Side-chain substitutions in a minibinder against a UspA domain protein

The binder covers a surface of a UspA domain protein from Pseudonocardiaceae where a largely hydrophobic beta strand lies beside helices and loops. Valines, leucines, prolines and a tryptophan provide nonpolar contacts, the strand offers backbone hydrogen bonds, and several arginines add positive charge.

Target sequence: MTEKPIVVGVDGTTDGERALVWALDEAATRGCPLHVVSAWDYEPLADWTEQAETLARRRAETIMDNALRRAADRPQPPAVVRRAVRGPAAEVLESEATGAAMLVLAAHTGGGLRRSAFGRALLGATSTHCVRRAPAPVVVLPAR

Starting sequence of the 63-residue binder: MVRVVRIGDSVFLYLQEMSEDEAMRALEEIIARSSPDNVFLIYRGRLDGLPARVVRVFPDRSR

None of these binders has been made or assayed, so every structure and every effect on binding is a prediction.

In the starting model, the binder's third strand pairs with the target strand at Val138 and Val140, while its first helix lies against target Leu122, Leu123, Thr128, Val131 and Arg132. Each mutant is built on the incumbent, meaning the best design so far, and is compared with it.

1. V39D and F40I alter neighbors in the binder's third strand. Val39 rests on target Trp22 and Leu141, while Phe40 lies against target Pro142 and shares a backbone hydrogen bond with target Val140. The pair is expected to reduce affinity and is not kept. The mutant has no reliable modelled position on the target. A charged aspartate would plausibly be costly in this nonpolar patch, although the loss of the aromatic ring may also matter.

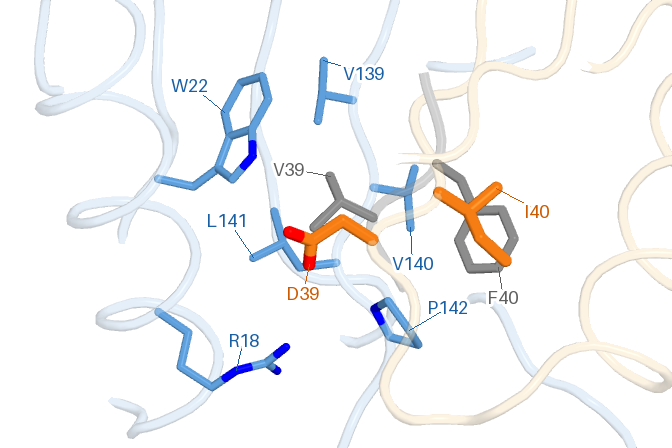
V39D and F40I overlaid on the incumbent's pose near target Trp22, Val140, Leu141 and Pro142, with old side chains in gray, new ones in orange and target residues in blue. Only one of the repeated predictions is pictured each time, with dashes for its possible hydrogen bonds; the text follows the consensus of the predictions, so the two can differ.

2. I31F and I42F replace two isoleucines with phenylalanine. Ile31, in the binder's first helix, touches target Leu122 and Leu123. Ile42, in the third strand, meets target Val131 and Val140 and pairs its backbone with target Val138. This mutant is computed to be strongly unfavorable, and its binding geometry is uncertain. The rings may be too bulky for these aliphatic surroundings, but their effects cannot be separated.

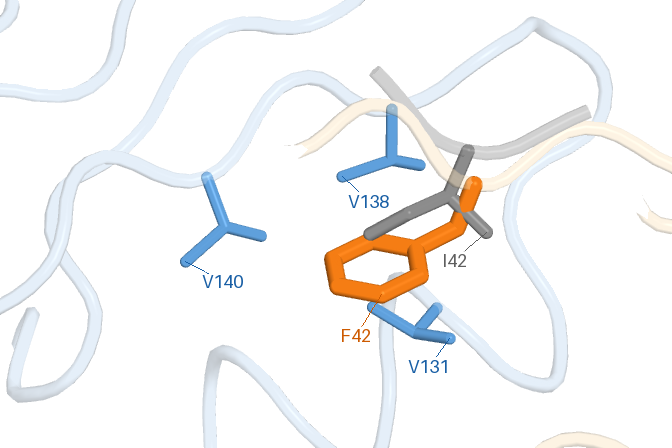
I42F beside target Val131, Val138 and Val140.

3. I31V removes a single carbon from the helix residue that leans on target Leu122 and Leu123. A large loss of affinity is expected, so the starting design stays. No dependable complex emerges for inspection. Because valine keeps isoleucine's branching and nonpolar character, the likely problem is reach: the shorter side chain may fall short of the two leucines.

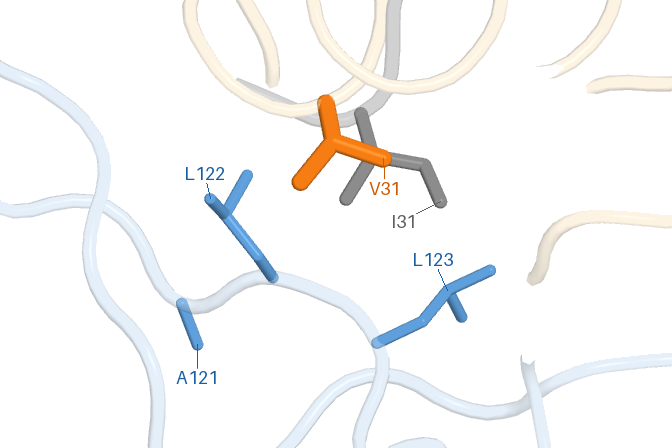
I31V with target Ala121, Leu122 and Leu123.

4. D37W is paired with I42F. Binder Asp37 sits in a loop and forms a salt bridge with target Arg144, and Ile42 nestles against target Val131 and Val140. The combination is expected to hurt badly, and the model cannot place the binder with confidence. Tryptophan cannot supply the lost negative charge. I42F has now appeared in two poor mutants, which casts suspicion on it without isolating its effect.

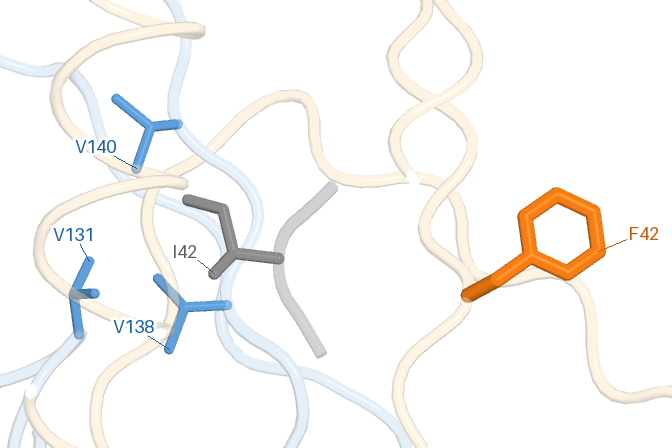
I42F superimposed on the incumbent's pose, among target Val131, Val138 and Val140.

5. D21W and P36V change the first helix and a loop. Binder Asp21 makes a salt bridge with target Arg132, whereas Pro36 only grazes target Arg18, Pro142, Ala143 and Arg144. Together they are computed to be highly unfavorable. The new contacts are unresolved, so either the missing charge pair or an altered loop shape could be responsible.

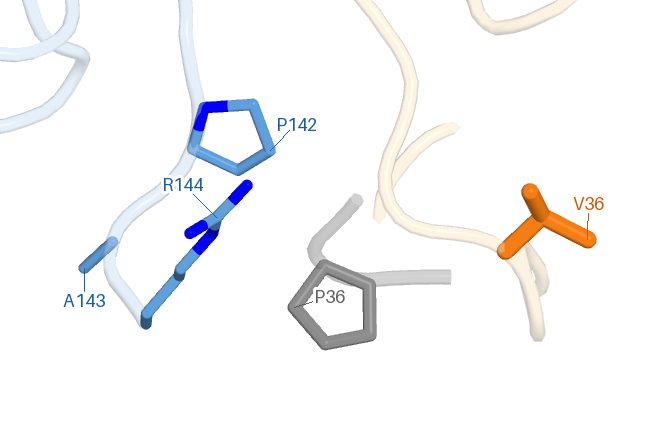
P36V laid onto the incumbent's pose near target Pro142, Ala143 and Arg144.

6. Y43G removes the side chain from a third-strand residue that lies against target Pro137. This substitution is expected to reduce affinity sharply, and it leaves no well-defined bound arrangement. Aromatic rings make good partners for proline rings, and glycine tends to destabilize beta strands, so the binder may lose both a contact and some of the order in its pairing strand.

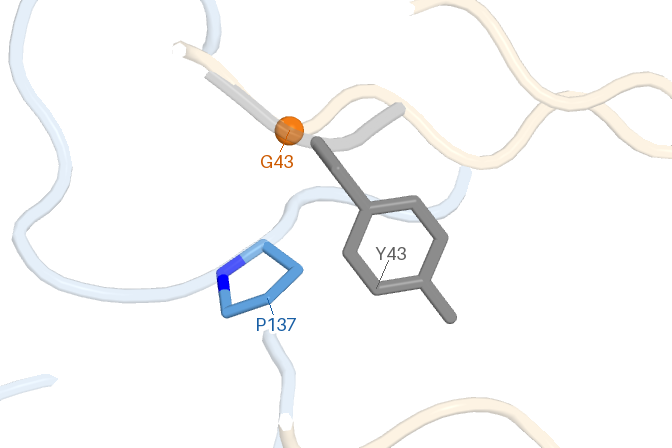
Y43G next to target Pro137.

7. V39L lengthens the strand residue that contacts target Trp22 and Leu141. The change is computed to be very unfavorable and is dropped. Without a trustworthy structure, the reason can only be inferred: leucine may crowd the site, and it also favors strands less than valine does. A nonpolar patch does not always reward a larger nonpolar side chain.

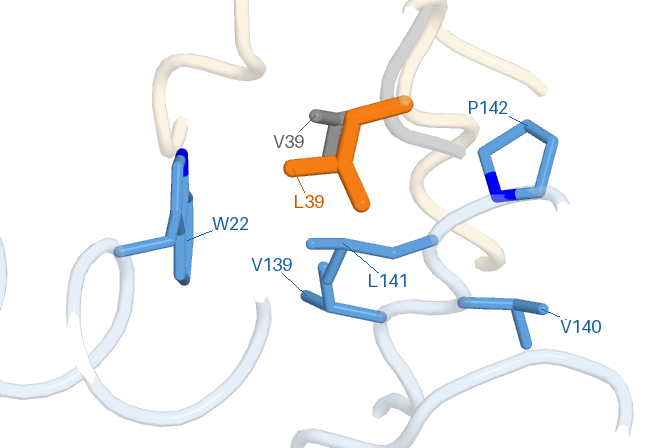
V39L with target Trp22 and the stretch from Val139 to Pro142.

8. P36M swaps the loop proline, which just brushes target Arg18 and the stretch from Pro142 to Arg144, for a flexible methionine. It is expected to hurt greatly, and the mutant's placement is unclear. Such faint original contacts do not explain the loss. Proline restricts the backbone, so it may help shape the loop that leads into the pairing strand.

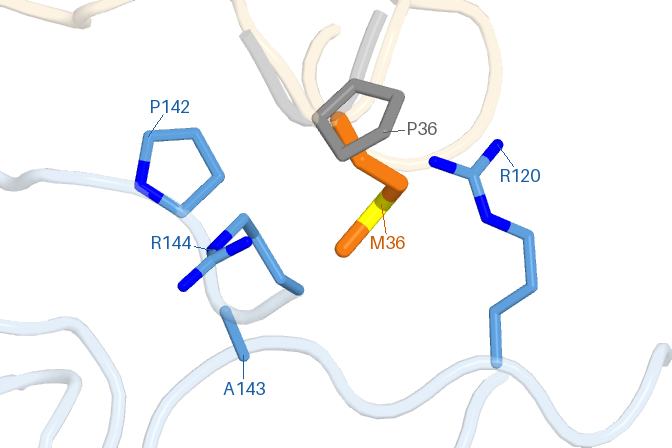
P36M near target Arg120, Pro142, Ala143 and Arg144.

9. E20Y comes with P36S. In the binder's first helix, Glu20 lies along target Arg132 and forms a salt bridge with it, while Pro36 has only glancing contacts. The pair is expected to reduce affinity substantially, with no convincing model of the complex. Tyrosine gives up the charge attraction and serine relaxes the loop, and either could account for the result.

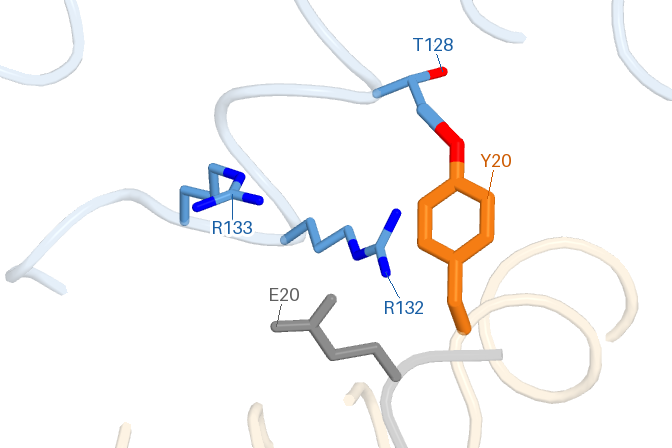
E20Y beside target Thr128, Arg132 and Arg133.

10. D37T and Y43I replace the loop aspartate that pairs with target Arg144 and the strand tyrosine that covers target Pro137. The computed effect is again strongly unfavorable, and the starting design remains the incumbent. New contacts cannot be assigned. Isoleucine suits a strand well, so the lost ring, the lost salt bridge or both seem likelier causes than a weakened strand.

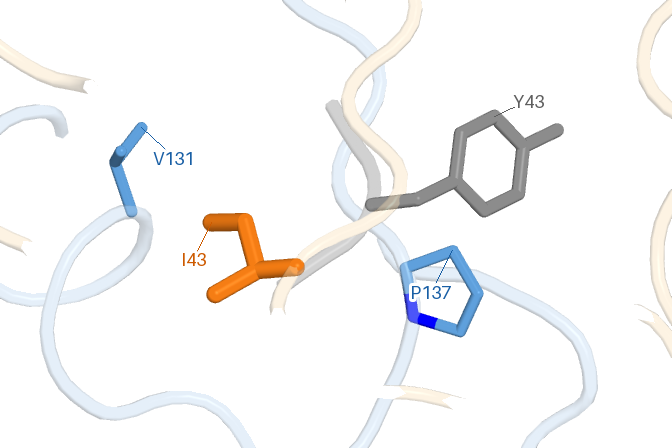
Y43I with target Val131 and Pro137.

11. L27I moves a branch point in the first helix, where Leu27 presses against target Leu123 and Val131. It is expected to enhance affinity greatly, and this mutant becomes the incumbent. Ile27 touches the same two residues only lightly. Elsewhere, binder Glu28 gains a salt bridge with target Arg114, and binder Arg53 loses one with target Glu26. Since direct contact decreases, the benefit may be indirect, with the new shape letting the helix settle better against the target.

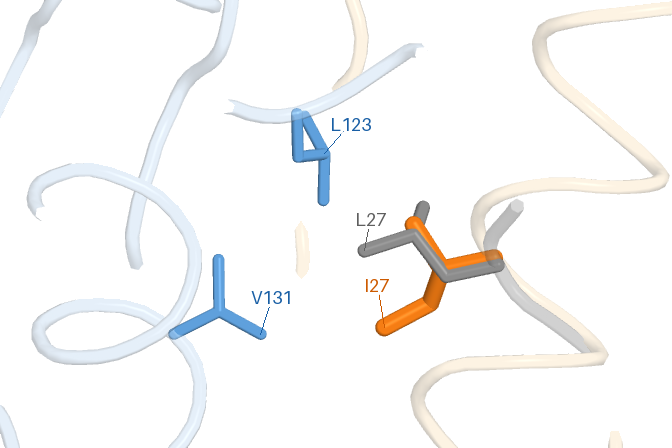
L27I beside target Leu123 and Val131.

12. I31Y and I42V are added to the design carrying L27I. Here Ile31 only skims target Leu123 and Pro142, while Ile42 contacts target Val131 and keeps its backbone bond to target Val138. The mutant is expected to hurt severely and is set aside. Its bound position is uncertain. The result resembles that of the mutant containing I31F and suggests little room for a ring at position 31, though shortening Ile42 may contribute.

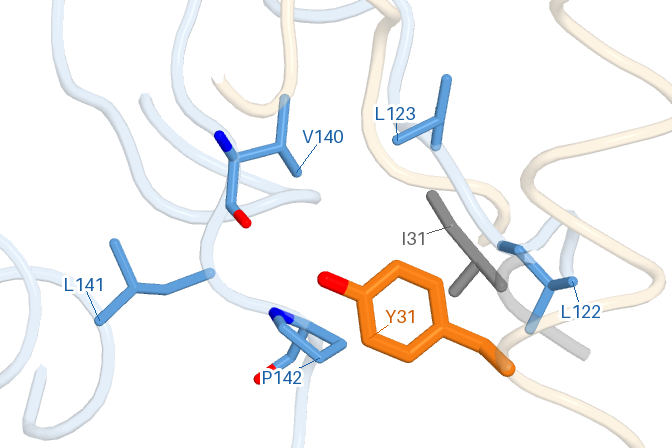
I31Y overlaid on the incumbent's pose near target Leu122, Leu123, Val140 and Pro142.

13. P36E and F40Y put an acid in the loop and a hydroxyl on the strand's phenylalanine. Pro36 sits loosely by target Arg18, Pro142, Ala143 and Arg144, and Phe40 meets target Pro142 while its backbone bonds to target Val140. The pair is computed to be very unfavorable, yielding no credible bound structure. Given the result for P36M alone, losing the proline is a plausible cause, even with arginines nearby to attract a glutamate.

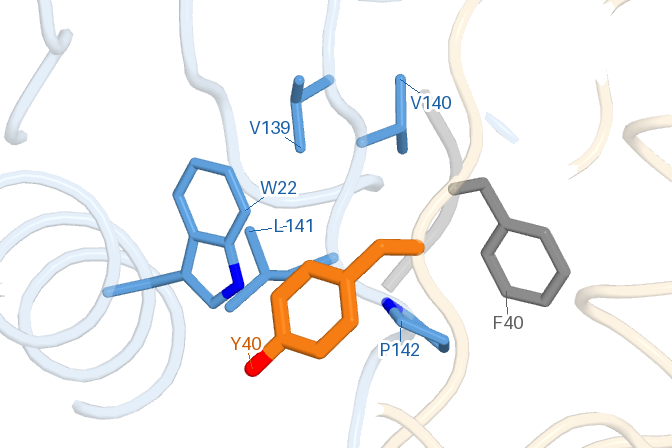
F40Y with target Trp22, Val139, Val140, Leu141 and Pro142.

14. V39A is combined with F40Y. Binder Val39 sits against target Trp22 and Leu141, and Phe40 against target Pro142. A large enhancement of affinity is expected, and both substitutions join L27I in the incumbent. Ala39 makes only slight contact with target Trp22, Val140 and Leu141, while Tyr40 retains the proline contact and the backbone bond to target Val140. The binder also shifts. Its Leu41 leaves target Trp22 and gains target Pro137, its Phe58 reaches that tryptophan, and its Arg53 hydrogen-bonds to the backbone of target Val131. Binder Glu20 loses its salt bridge with target Arg132. The smaller alanine may permit this reseating, which would fit the poor result for V39L, but neither substitution is tested alone.

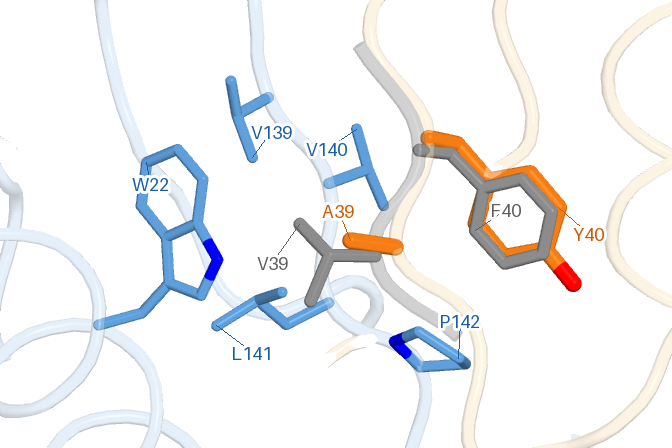
V39A and F40Y near target Trp22, Val140, Leu141 and Pro142.

15. I42V trims the strand residue that now touches both Val131 and Val140 of the target. This is expected to reduce affinity, so Ile42 is retained. Val42 keeps the backbone bond to target Val138 and the contact with target Val131, but no longer rests on target Val140. Binder Ile31, Arg33 and Ala39 gain contacts with target Pro142, Arg120 and Trp22, respectively, while binder Ser62 loses the tryptophan. Those gains apparently do not make up for isoleucine's ability to span both valines.

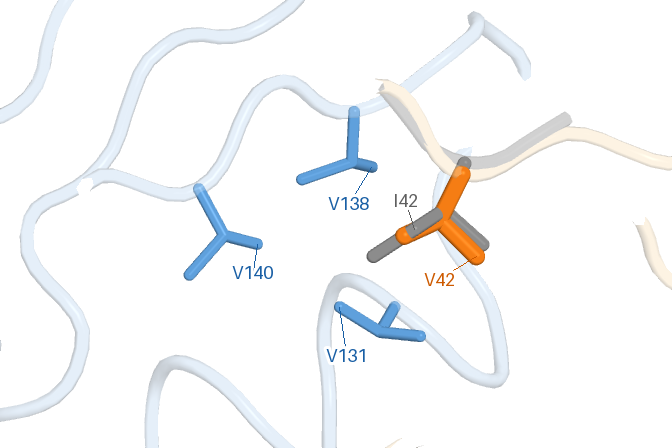
I42V among target Val131, Val138 and Val140.

16. M24I and S34G change a helix methionine that lies across target Thr128, Val131 and Arg132, and a loop serine whose backbone hydrogen-bonds to target Arg120. The pair is computed to be roughly neutral, and the incumbent stands. Ile24 keeps target Val131 and Arg132 but loses Thr128, and Gly34 has no persistent contact. Binder Ile31 trades target Leu123 for Pro142, and Ala39 settles onto target Trp22 and Leu141. Binder Asp60 loses its salt bridge with target Arg144, and Ser62 leaves target Trp22. The gains and losses may simply cancel.

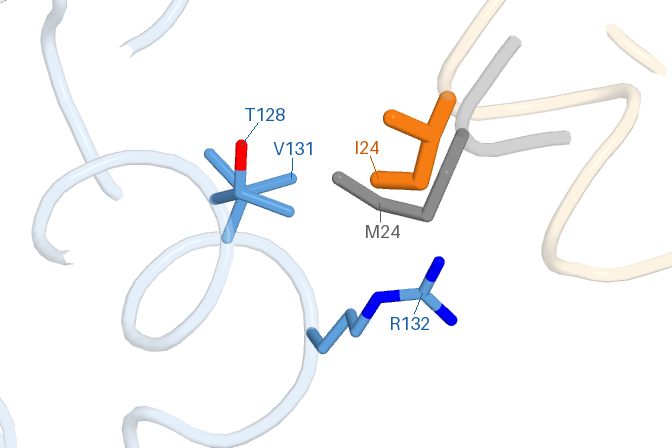
M24I beside target Thr128, Val131 and Arg132.

The best design overall is mutant 14, which carries L27I, V39A and F40Y and is predicted to bind far better than the start, with a confidently modelled interface.

Final sequence: MVRVVRIGDSVFLYLQEMSEDEAMRAIEEIIARSSPDNAYLIYRGRLDGLPARVVRVFPDRSR

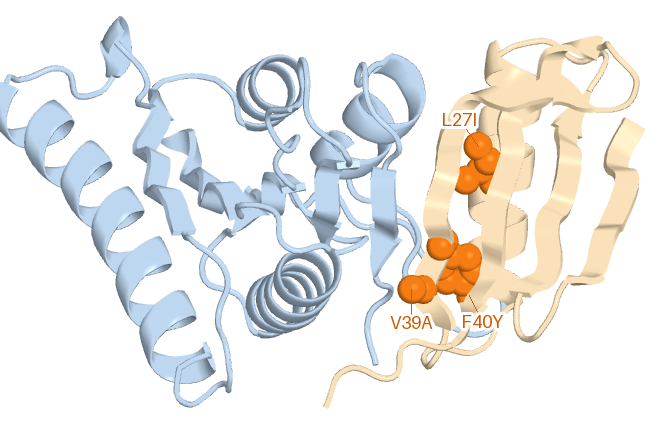
The whole final complex, with the target in pale blue, the binder in pale orange and the side chains changed by L27I, V39A and F40Y as orange spheres.

Against this target, the predictions favor a binder strand whose positions 40 and 42 hydrogen-bond to the backbone of target Val140 and Val138. Along that strand they favor a small alanine at 39 together with tyrosine at 40, an isoleucine at 42 to span target Val131 and Val140, and a tyrosine at 43 against target Pro137. Binder Leu41 and Phe58 extend the nonpolar contact to target Val139 and Trp22. In the helix, isoleucine is preferred at both 27 and 31, while position 24 appears to accept either methionine or isoleucine.

Around this core, the favored design keeps Pro36 in the loop and sets acids against the target's arginines: binder Asp21 with target Arg132, Glu28 with Arg114, Asp37 with Arg144, and Asp60 with Arg18 and Arg144. The individual worth of these salt bridges is untested. The predictions argue against leucine at 39, valine at 31 or 42, glycine at 43 and replacing Pro36. On the weaker evidence of paired substitutions, they also discourage aromatic rings at 31 or 42, aspartate at 39 and removing the acids that face the target's arginines.